# Variants of a minibinder against a Leptospira thioesterase

Our target was a thioesterase from Leptospira: MISTPIQTRWMDMDPFAHVSNSVFVSYLEIGRVDYCRRRFGVKDVFEVPFILARIEIDLKKSIEIGHTVEVRTSVIRIGNSSWDFQSKIVESNTGDLFAIAKTVQVTFDHVRKCTVPIPPKIRAVLETDLKEFQRHTREG

The starting design was a minibinder of 73 residues: MNIRLYQFHKGGYLYIRIKTDDELIIFAAKSDEYFSEKDDFNDGPEIDENDKIIYLKSEEEVIDEAYRILRSL

Here is the predicted structure of the unmutated complex.
């Protein structure tokens, strides 16, 4: 699991001082980029040629000014050419859940316009992190 | 209000399905078909034949319109 602190900004807020619903999706992306940098050891996320095939997000609770926000990104599934993240947007101090999401990342060859198998170096990292997730959630 | 967003590829189309307690909004556009239904991740939700689907010109328009709606909620 990778925890990514989020700097909430006034421009993220709607007129009622809540983070706009569409901004939650951007927070998920920040978490994915941070995961790629820290776990895959890349300087730029574009060094890992993947695209998103699916996004599922449940918005549970509004984020307000004064909340300390982080995104927790976990590997929950690995396929031949894809993997799933579970992402939680939470309040860092209380653990309160603002949103929960699943995203499907697909390794992709942009020249050939097709899916490709996950590169071995990336697969090894994903497998390590999946085992960590499964160890903590095996009873569920 | 609970809001669920589901973005997926199915049958050569990109879909974005937004559901609230009271509303269901579905946008769709023809996709480049980079994501075959044979790939190991292709279980998207079923689209009800009675659902009203708003077909747009491109994936970019689907994303733009869906996120505009999401901001308005």
């Amino acid at each position: 699991m990778i925890s990514t602190p989020i700097q909430t900004r006034w421009m993220d807020m709607d007129p009622f001082a809540h983070v706009s619903n569409s901004v939650f999706v951007s927070y998920l992306e920040i978490g994915r980029v941070d995961y790629c940098r820290r776990r895959f050891g890349v300087k730029d996320v574009f060094e890992v040629p993947f695209i998103l095939a699916r996004i599922e997000i449940d918005l549970k609770k509004s984020i307000e000014i004064g909340h300390t926000v982080e995104v927790r990104t976990s590997v929950i599934r690995i396929g031949n050419s894809s993997w799933d993240f579970q992402s939680k947007i939470v309040e860092s101090n209380t653990g309160d859940l603002f949103a929960i999401a699943k995203t499907v990342q697909v390794t992709f060859d942009h020249v050939r316009k097709c899916t490709v198998p996950i590169p071995p170096k990336i697969r090894a990292v994903l497998e390590t992190d999946l085992k960590e997730f499964q160890r903590h959630t095996r009873e569920g | 209000m609970n809001i669920r967003l589901y973005q997926f590829h199915k049958g050569g189309y990109l879909y974005i399905r937004i559901k609230t307690d009271d509303e269901l909004i579905i946008f769709a556009a023809k996709s480049d078909e980079y994501f075959s239904e044979k790939d190991d991740f292709n279980d998207g939700p079923e689209i009800d034949e009675n659902d009203k689907i708003i077909y747009l010109k491109s994936e970019e328009e689907v994303i733009d319109e869906a996120y505009r709606i999401l901001r308005s909620l």

Every structure and binding outcome here came from prediction, and none was measured.

Trial 1. We began with a change in the binder's first strand, glutamine 7 to leucine, and predicted binding improved over the starting design. Both residues made a backbone hydrogen bond with the target's Ile55 and rested against it, so the local contacts did not explain the gain. Salt bridges did appear elsewhere, from binder Asp40 to target Arg77 and from binder Asp43 to target Arg54, and these may have contributed. The Leu7 variant became the running best.

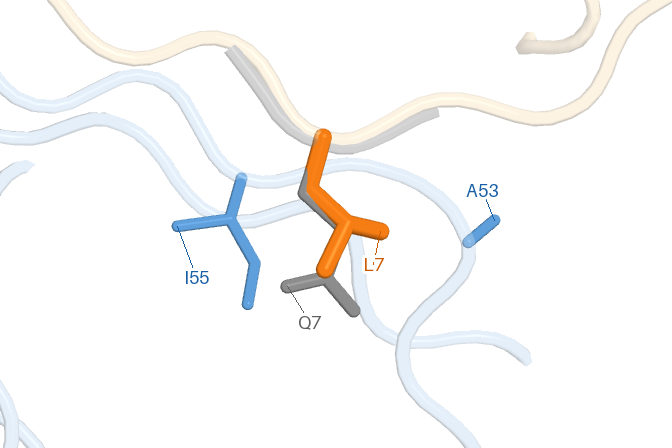
Glutamine 7 to leucine, with the old side chain in gray, the new one in orange, and the target's Ala53 and Ile55 in blue. Throughout, dashed lines are the polar contacts of just the one model drawn; the text follows the consensus of the predictions, so the two can differ.

Trial 2. Next along the strand came phenylalanine 8 to alanine, and its computed affinity, set against the running best, came out behind. Neither side chain did more than graze the target's Ala53 and Arg54. Farther away, binder Tyr34 left target Phe108, while binder Asp39 met target Thr115 and binder Asp43 paired with target Lys102. These contacts gave no clear reason for the loss, although the ring may have helped support the binder's own fold. Phe8 stayed.

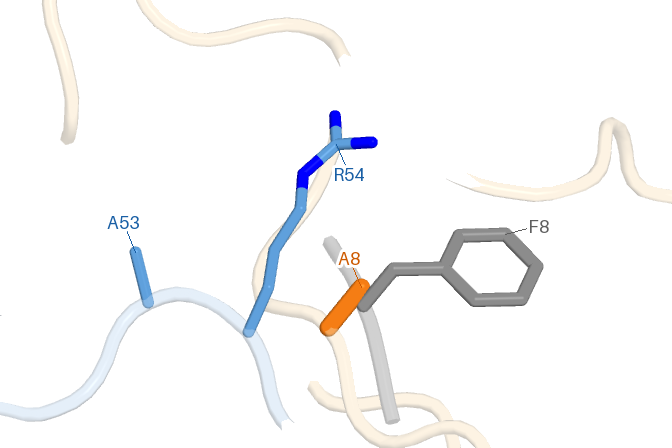
Phenylalanine 8 to alanine, beside the target's Ala53 and Arg54.

Trial 3. With two changes in the binder's helix, leucine 70 to tyrosine and arginine 71 to valine, the complex was predicted to form far less readily. Leu70 had nestled against the target's helical Asn21 and Ser22, with a hydrogen bond from its backbone to Asn21, while Arg71 had only brushed target Ser20 and Ser22. The variant could not be placed reliably on the target, leaving no new contacts to interpret. Tyrosine may have been too bulky, or valine, which branches close to the backbone, may have unsettled the helix. Neither change was kept.

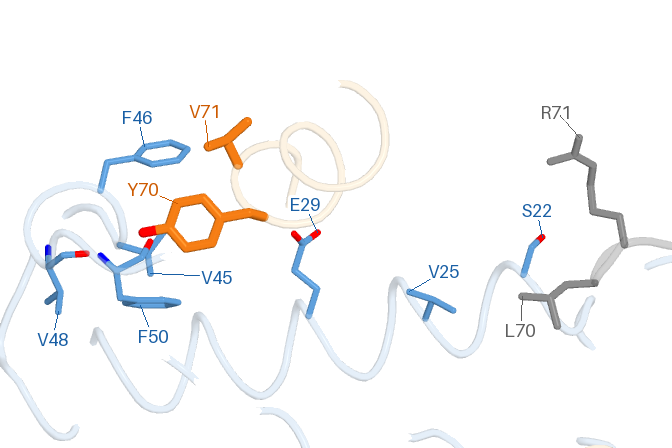
Leucine 70 to tyrosine and arginine 71 to valine, laid onto the earlier design's pose, with the target's Ser22, Val25, Glu29, Val45, Phe46, Val48 and Phe50.

Trial 4. Changing aspartate 40 to serine, in a loop, was expected to leave the binder less able to bind. The aspartate had formed a salt bridge with target Arg77 and hydrogen bonds with target Ser82 and the backbone of Asn80. Serine, shorter and uncharged, scarcely reached Arg77, and binder Tyr34 also lost its contact with target Phe108. The likely lesson was that this polar patch suited a carboxylate, which can pair with a positive charge and accept hydrogen bonds at once. The running best retained Asp40.

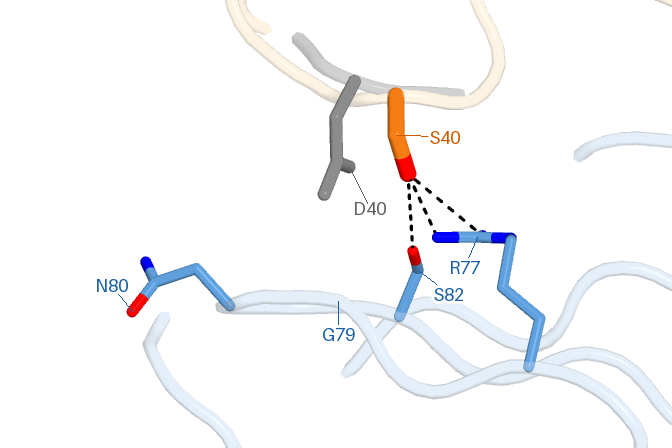
Aspartate 40 to serine, with the target's Arg77, Gly79, Asn80 and Ser82.

Trial 5. Back on the first strand, tyrosine 6 to arginine raised predicted binding. Tyrosine had simply lain against the target's Glu56. Arginine preserved that contact and added a salt bridge to target Asp58 and a hydrogen bond to the backbone of target Ile57. Meanwhile, binder Asp40 lost its hydrogen bond to target Ser82, and binder Asp43 its salt bridge to target Arg54. A polar side chain plausibly suited this acidic stretch better than an aromatic ring, though that did not show the charge itself was needed. Arg6 was carried forward alongside Leu7.

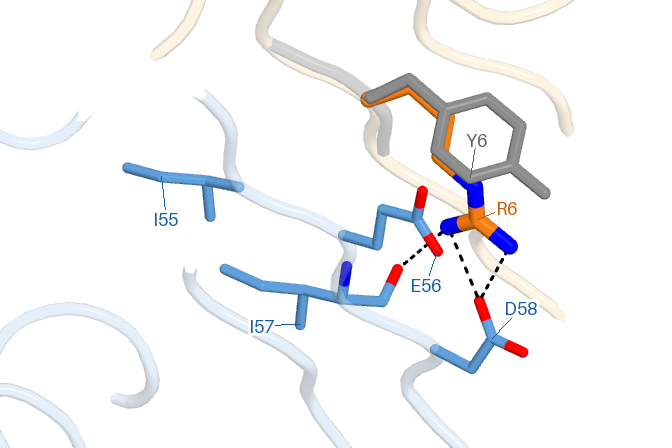
Tyrosine 6 to arginine, alongside the target's Ile55, Glu56, Ile57 and Asp58.

Trial 6. Two loop changes came together, phenylalanine 35 to glycine and aspartate 40 to tyrosine, and modelled binding deteriorated sharply versus the running best. Phe35 had covered the target's Ile51, Ala53, Val106 and Thr115, whereas glycine made no lasting contact. The binder adopted a different pose, in which Tyr40 lay on target Ala53, Val104 and Val106 and the salt bridge to Arg77 was gone. Perhaps the new ring was drawn to the hydrophobic surface that the old one had vacated, but the cost could not be divided between the changes. Both were discarded.

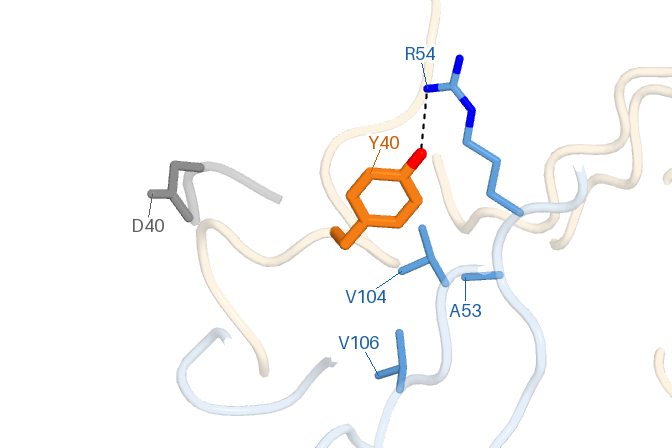
Aspartate 40 to tyrosine, with the old binder laid onto the new pose, near the target's Ala53, Arg54, Val104 and Val106.

Trial 7. For arginine 6 to alanine together with aspartate 43 to asparagine, predicted affinity came out behind the running best. Alanine gave up the salt bridge to target Asp58 and the hydrogen bond to Ile57, retaining only a glancing touch on Ile55 and Glu56. Binder residue 43 bonded to target Arg54 through its backbone either way, and binder Asp40 regained hydrogen bonds to target Asn80 and Ser82. The visible losses were at position 6, but removing the charge at 43 could also have mattered. The running best stood.

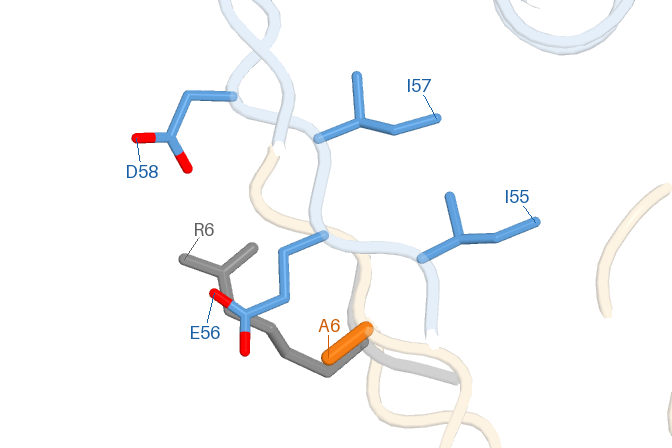
Arginine 6 to alanine, facing the target's Ile55, Glu56, Ile57 and Asp58.

Trial 8. With aspartate 64 to alanine in the binder's helix, the complex was expected to form about as readily as before. Neither residue had a persistent contact with the target. Alanine generally favors a helix more than aspartate does, but any such benefit did not show in the outcome, and Asp64 remained.

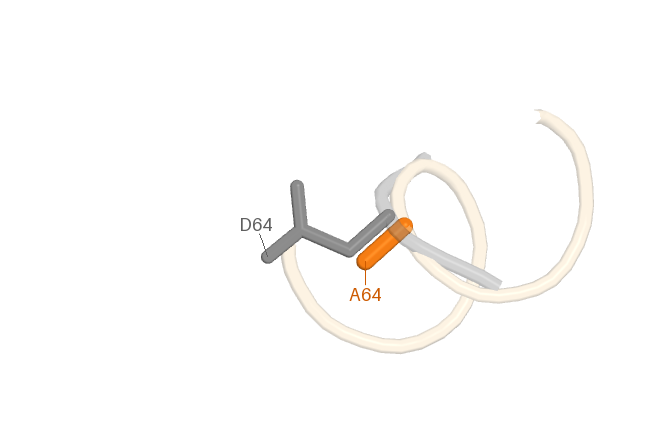
Aspartate 64 to alanine, with no target residue near enough to be drawn.

Trial 9. The variant combining isoleucine 3 to tyrosine and leucine 7 to tyrosine was predicted to be less able to bind. Both strand positions preserved their backbone hydrogen bonds and packing, position 3 with target Leu59 and position 7 with target Ile55. Tyr3 also reached target Asn21 and hydrogen bonded to its backbone, while Tyr7 spread onto target Ala53 and Arg54. Elsewhere, binder Asn2 met target Lys60, and binder Asp40 bonded to target Ser82. These added contacts did not account for the loss, which may have reflected the strain of fitting a larger side chain. Neither tyrosine was kept.

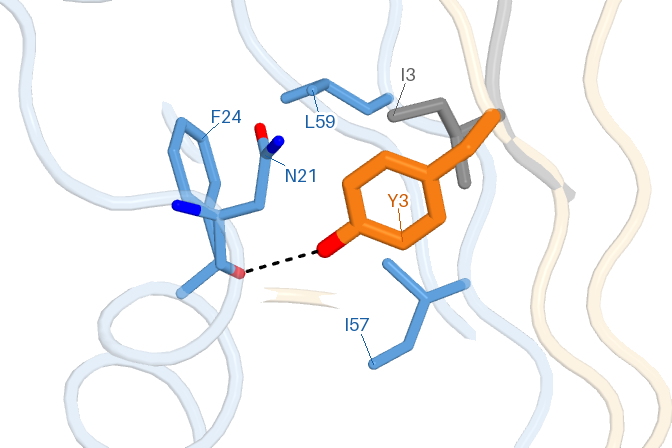
Isoleucine 3 to tyrosine, among the target's Asn21, Phe24, Ile57 and Leu59.

Trial 10. Here isoleucine 3 to tyrosine, on its own, greatly lowered computed binding. Tyr3 still paired with the backbone of target Leu59 and leaned on that residue, and binder Asp40 gained a hydrogen bond to target Ser82, so the contacts again offered little explanation. A compact aliphatic side chain may simply have fitted better beside Leu59. Since the preceding pair had suffered less, Tyr7 seemed to have softened the damage in that setting. Ile3 stayed.

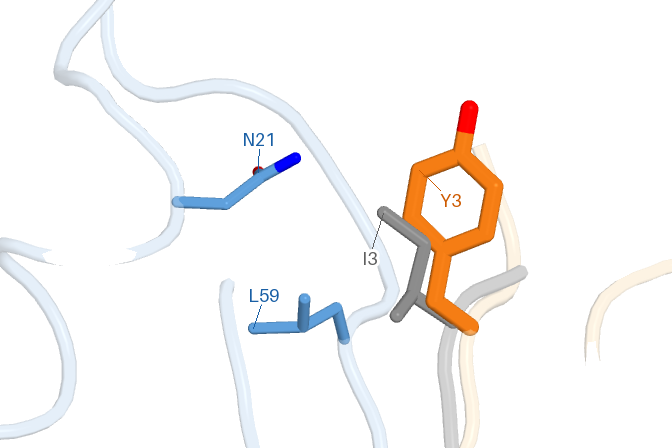
Isoleucine 3 to tyrosine, next to the target's Asn21 and Leu59.

Trial 11. With leucine 7 to glutamine and arginine 71 to asparagine, predicted binding improved over the running best. Gln7, the starting residue, held target Ile55 just as leucine had. Where Arg71 had only skimmed the target, Asn71 settled against target Ser22 and hydrogen bonded to it and to the backbone of Asn21 and Ser22. Binder Asp40 lost its salt bridge to target Arg77, and binder Asp43 its backbone hydrogen bond to target Arg54. A short amide seemed well suited to the backbone groups of the target's helix, although Asn71 was never tested alone. Both changes entered the running best, joining Arg6.

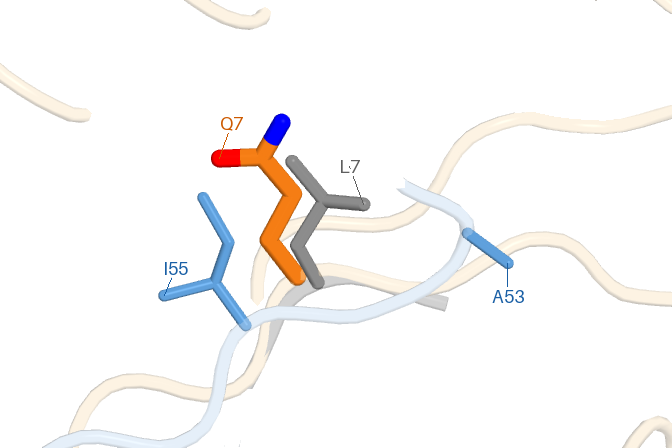
Leucine 7 to glutamine, with the target's Ala53 and Ile55.

Trial 12. For glutamate 33 to isoleucine with glycine 44 to proline, both at loop positions, modelled affinity came out ahead. Glutamate had hardly met the target's Ile51, but isoleucine packed against it, a natural pairing of hydrophobic side chains. Proline, like glycine, only grazed target Arg54, though it may have stiffened the loop. Binder Phe35 gained contact with target Thr115, and binder Asp43 recovered its backbone hydrogen bond to Arg54, while binder Phe8 no longer lay against that arginine. Either change could have produced the gain, and both were carried forward.

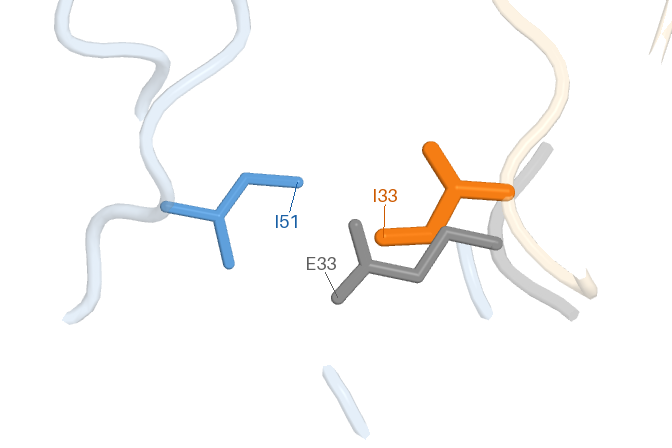
Glutamate 33 to isoleucine, beside the target's Ile51.

Trial 13. After arginine 6 to threonine, the complex was predicted to form about as readily as with the running best. Arginine had by now been bridging to both Glu56 and Asp58 on the target and bonding to the backbone of Ile57, whereas threonine only lightly touched Ile55 and Glu56. Binder Met1 also came away from target Leu59, Lys60 and Lys61. However, binder Arg4 picked up a salt bridge with Glu56. That, along with threonine's liking for strands, may have compensated. Arg6 remained in the running best.

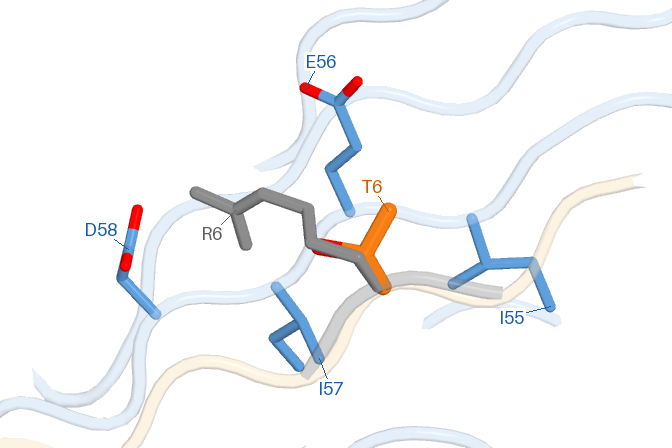
Arginine 6 to threonine, opposite the target's Ile55, Glu56, Ile57 and Asp58.

Trial 14. Leucine 5 to isoleucine was expected to leave the binder about as able to bind. Isoleucine maintained the backbone pairing and packing with target Ile57 and also reached Leu59, while binder Arg6 lost its salt bridge to target Glu56. This strand position apparently accepted either aliphatic shape. With no clear gain, Leu5 was retained.

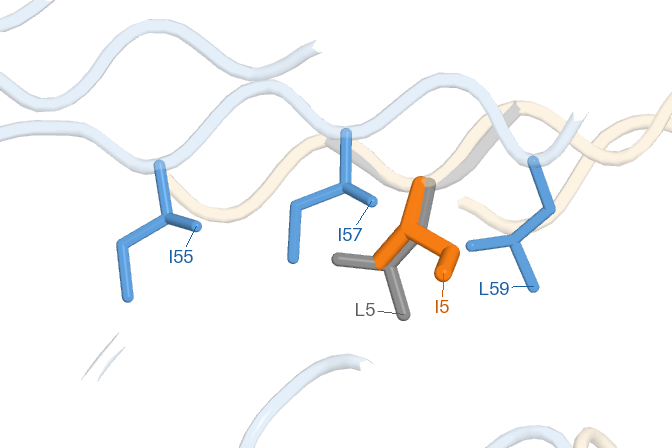
Leucine 5 to isoleucine, with the target's Ile55, Ile57 and Leu59.

Trial 15. Here arginine 6 to threonine, combined with histidine 9 to tyrosine, kept predicted binding roughly steady. Threonine again gave up arginine's polar bonds, binder Met1 again lost its contacts, and binder Arg4 again paired with target Glu56. His9 had made only faint contact with target Leu52 and Ala53; Tyr9 rested on Ala53, and binder Ile33 reached target Phe108. Since threonine alone had also come out even, the extra packing appeared to add little. Neither change was adopted.

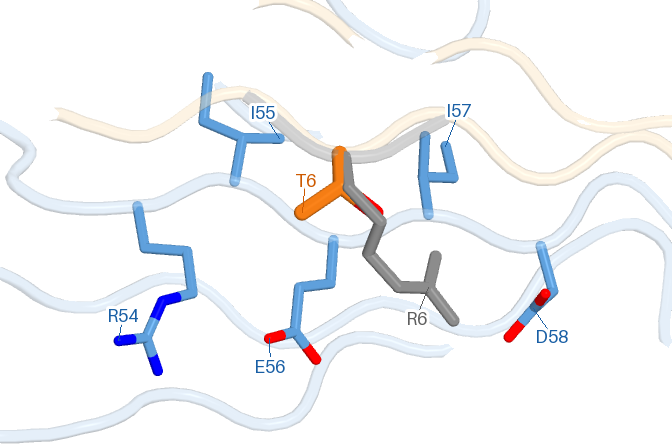
Arginine 6 to threonine, near the target's Arg54, Ile55, Glu56, Ile57 and Asp58.

Trial 16. For phenylalanine 41 to glutamate, the predicted outcome was a loss of affinity. From its loop, the ring had lain across the target's Ala53, Ser82, Val104, Val106 and Thr115. Glutamate instead sat against target Ser81 and Ser82 and hydrogen bonded to the backbone of Asn80 and Ser81, while binder Asp40 lost its own bond to Asn80. Binder Phe35 gained contact with target Val106, and binder Phe8 with target Arg54. These gains probably could not replace a ring covering a largely hydrophobic patch, and Phe41 stayed.

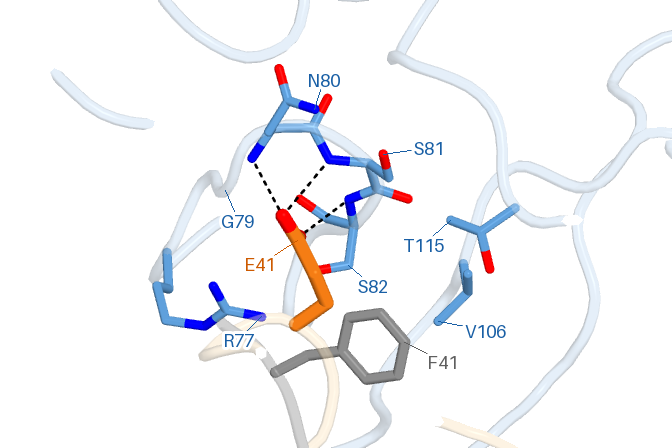
Phenylalanine 41 to glutamate, with the target's Arg77, Gly79, Asn80, Ser81, Ser82, Val106 and Thr115.

The best design overall came from trial 12 and was predicted to bind far better than the start. It differed by Arg6, Ile33, Pro44 and Asn71, with position 7 back at glutamine.

Its sequence was: MNIRLRQFHKGGYLYIRIKTDDELIIFAAKSDIYFSEKDDFNDPPEIDENDKIIYLKSEEEVIDEAYRILNSL

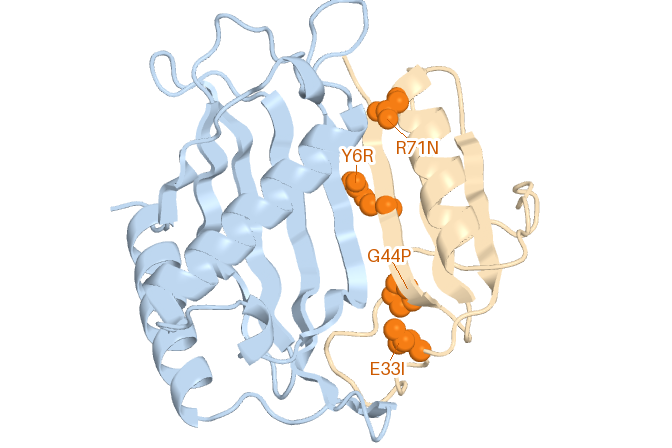
The whole final complex, with the target in pale blue, the binder in pale orange, and the side chains that differ from the start as orange spheres.

So what did this target want from a binder? The predictions favored a strand pairing its backbone, at positions 3, 5 and 7, with the target's Leu59, Ile57 and Ile55. Binder position 3 strongly preferred isoleucine to tyrosine, and position 5 took leucine or isoleucine. At 7, leucine beat glutamine as a single change, although the best design carried glutamine. At 6, facing the target's acidic Glu56 and Asp58, arginine did better than tyrosine, and threonine served about as well as arginine with binder Arg4 nearby.

In the binder's loops, the predictions favored phenylalanines at 35 and 41 over the hydrophobic surface around target Ala53, and aspartate at 40 beside target Arg77. They also favored isoleucine at 33, against target Ile51, in company with proline at 44. In the binder's helix, the favored design set Tyr67 on target Val25, with Leu70 and the short, polar Asn71 at target Asn21 and Ser22.

The things to avoid, on these predictions, were tyrosine at binder position 3, alanine at 8, serine at 40 and glutamate at 41, along with the pairs Gly35 and Tyr40, Tyr70 and Val71, and Ala6 and Asn43. Added contacts alone were a poor guide, and the favored designs preserved the strand pairing, kept the hydrophobic patch covered and offered polar partners to the polar groups around it.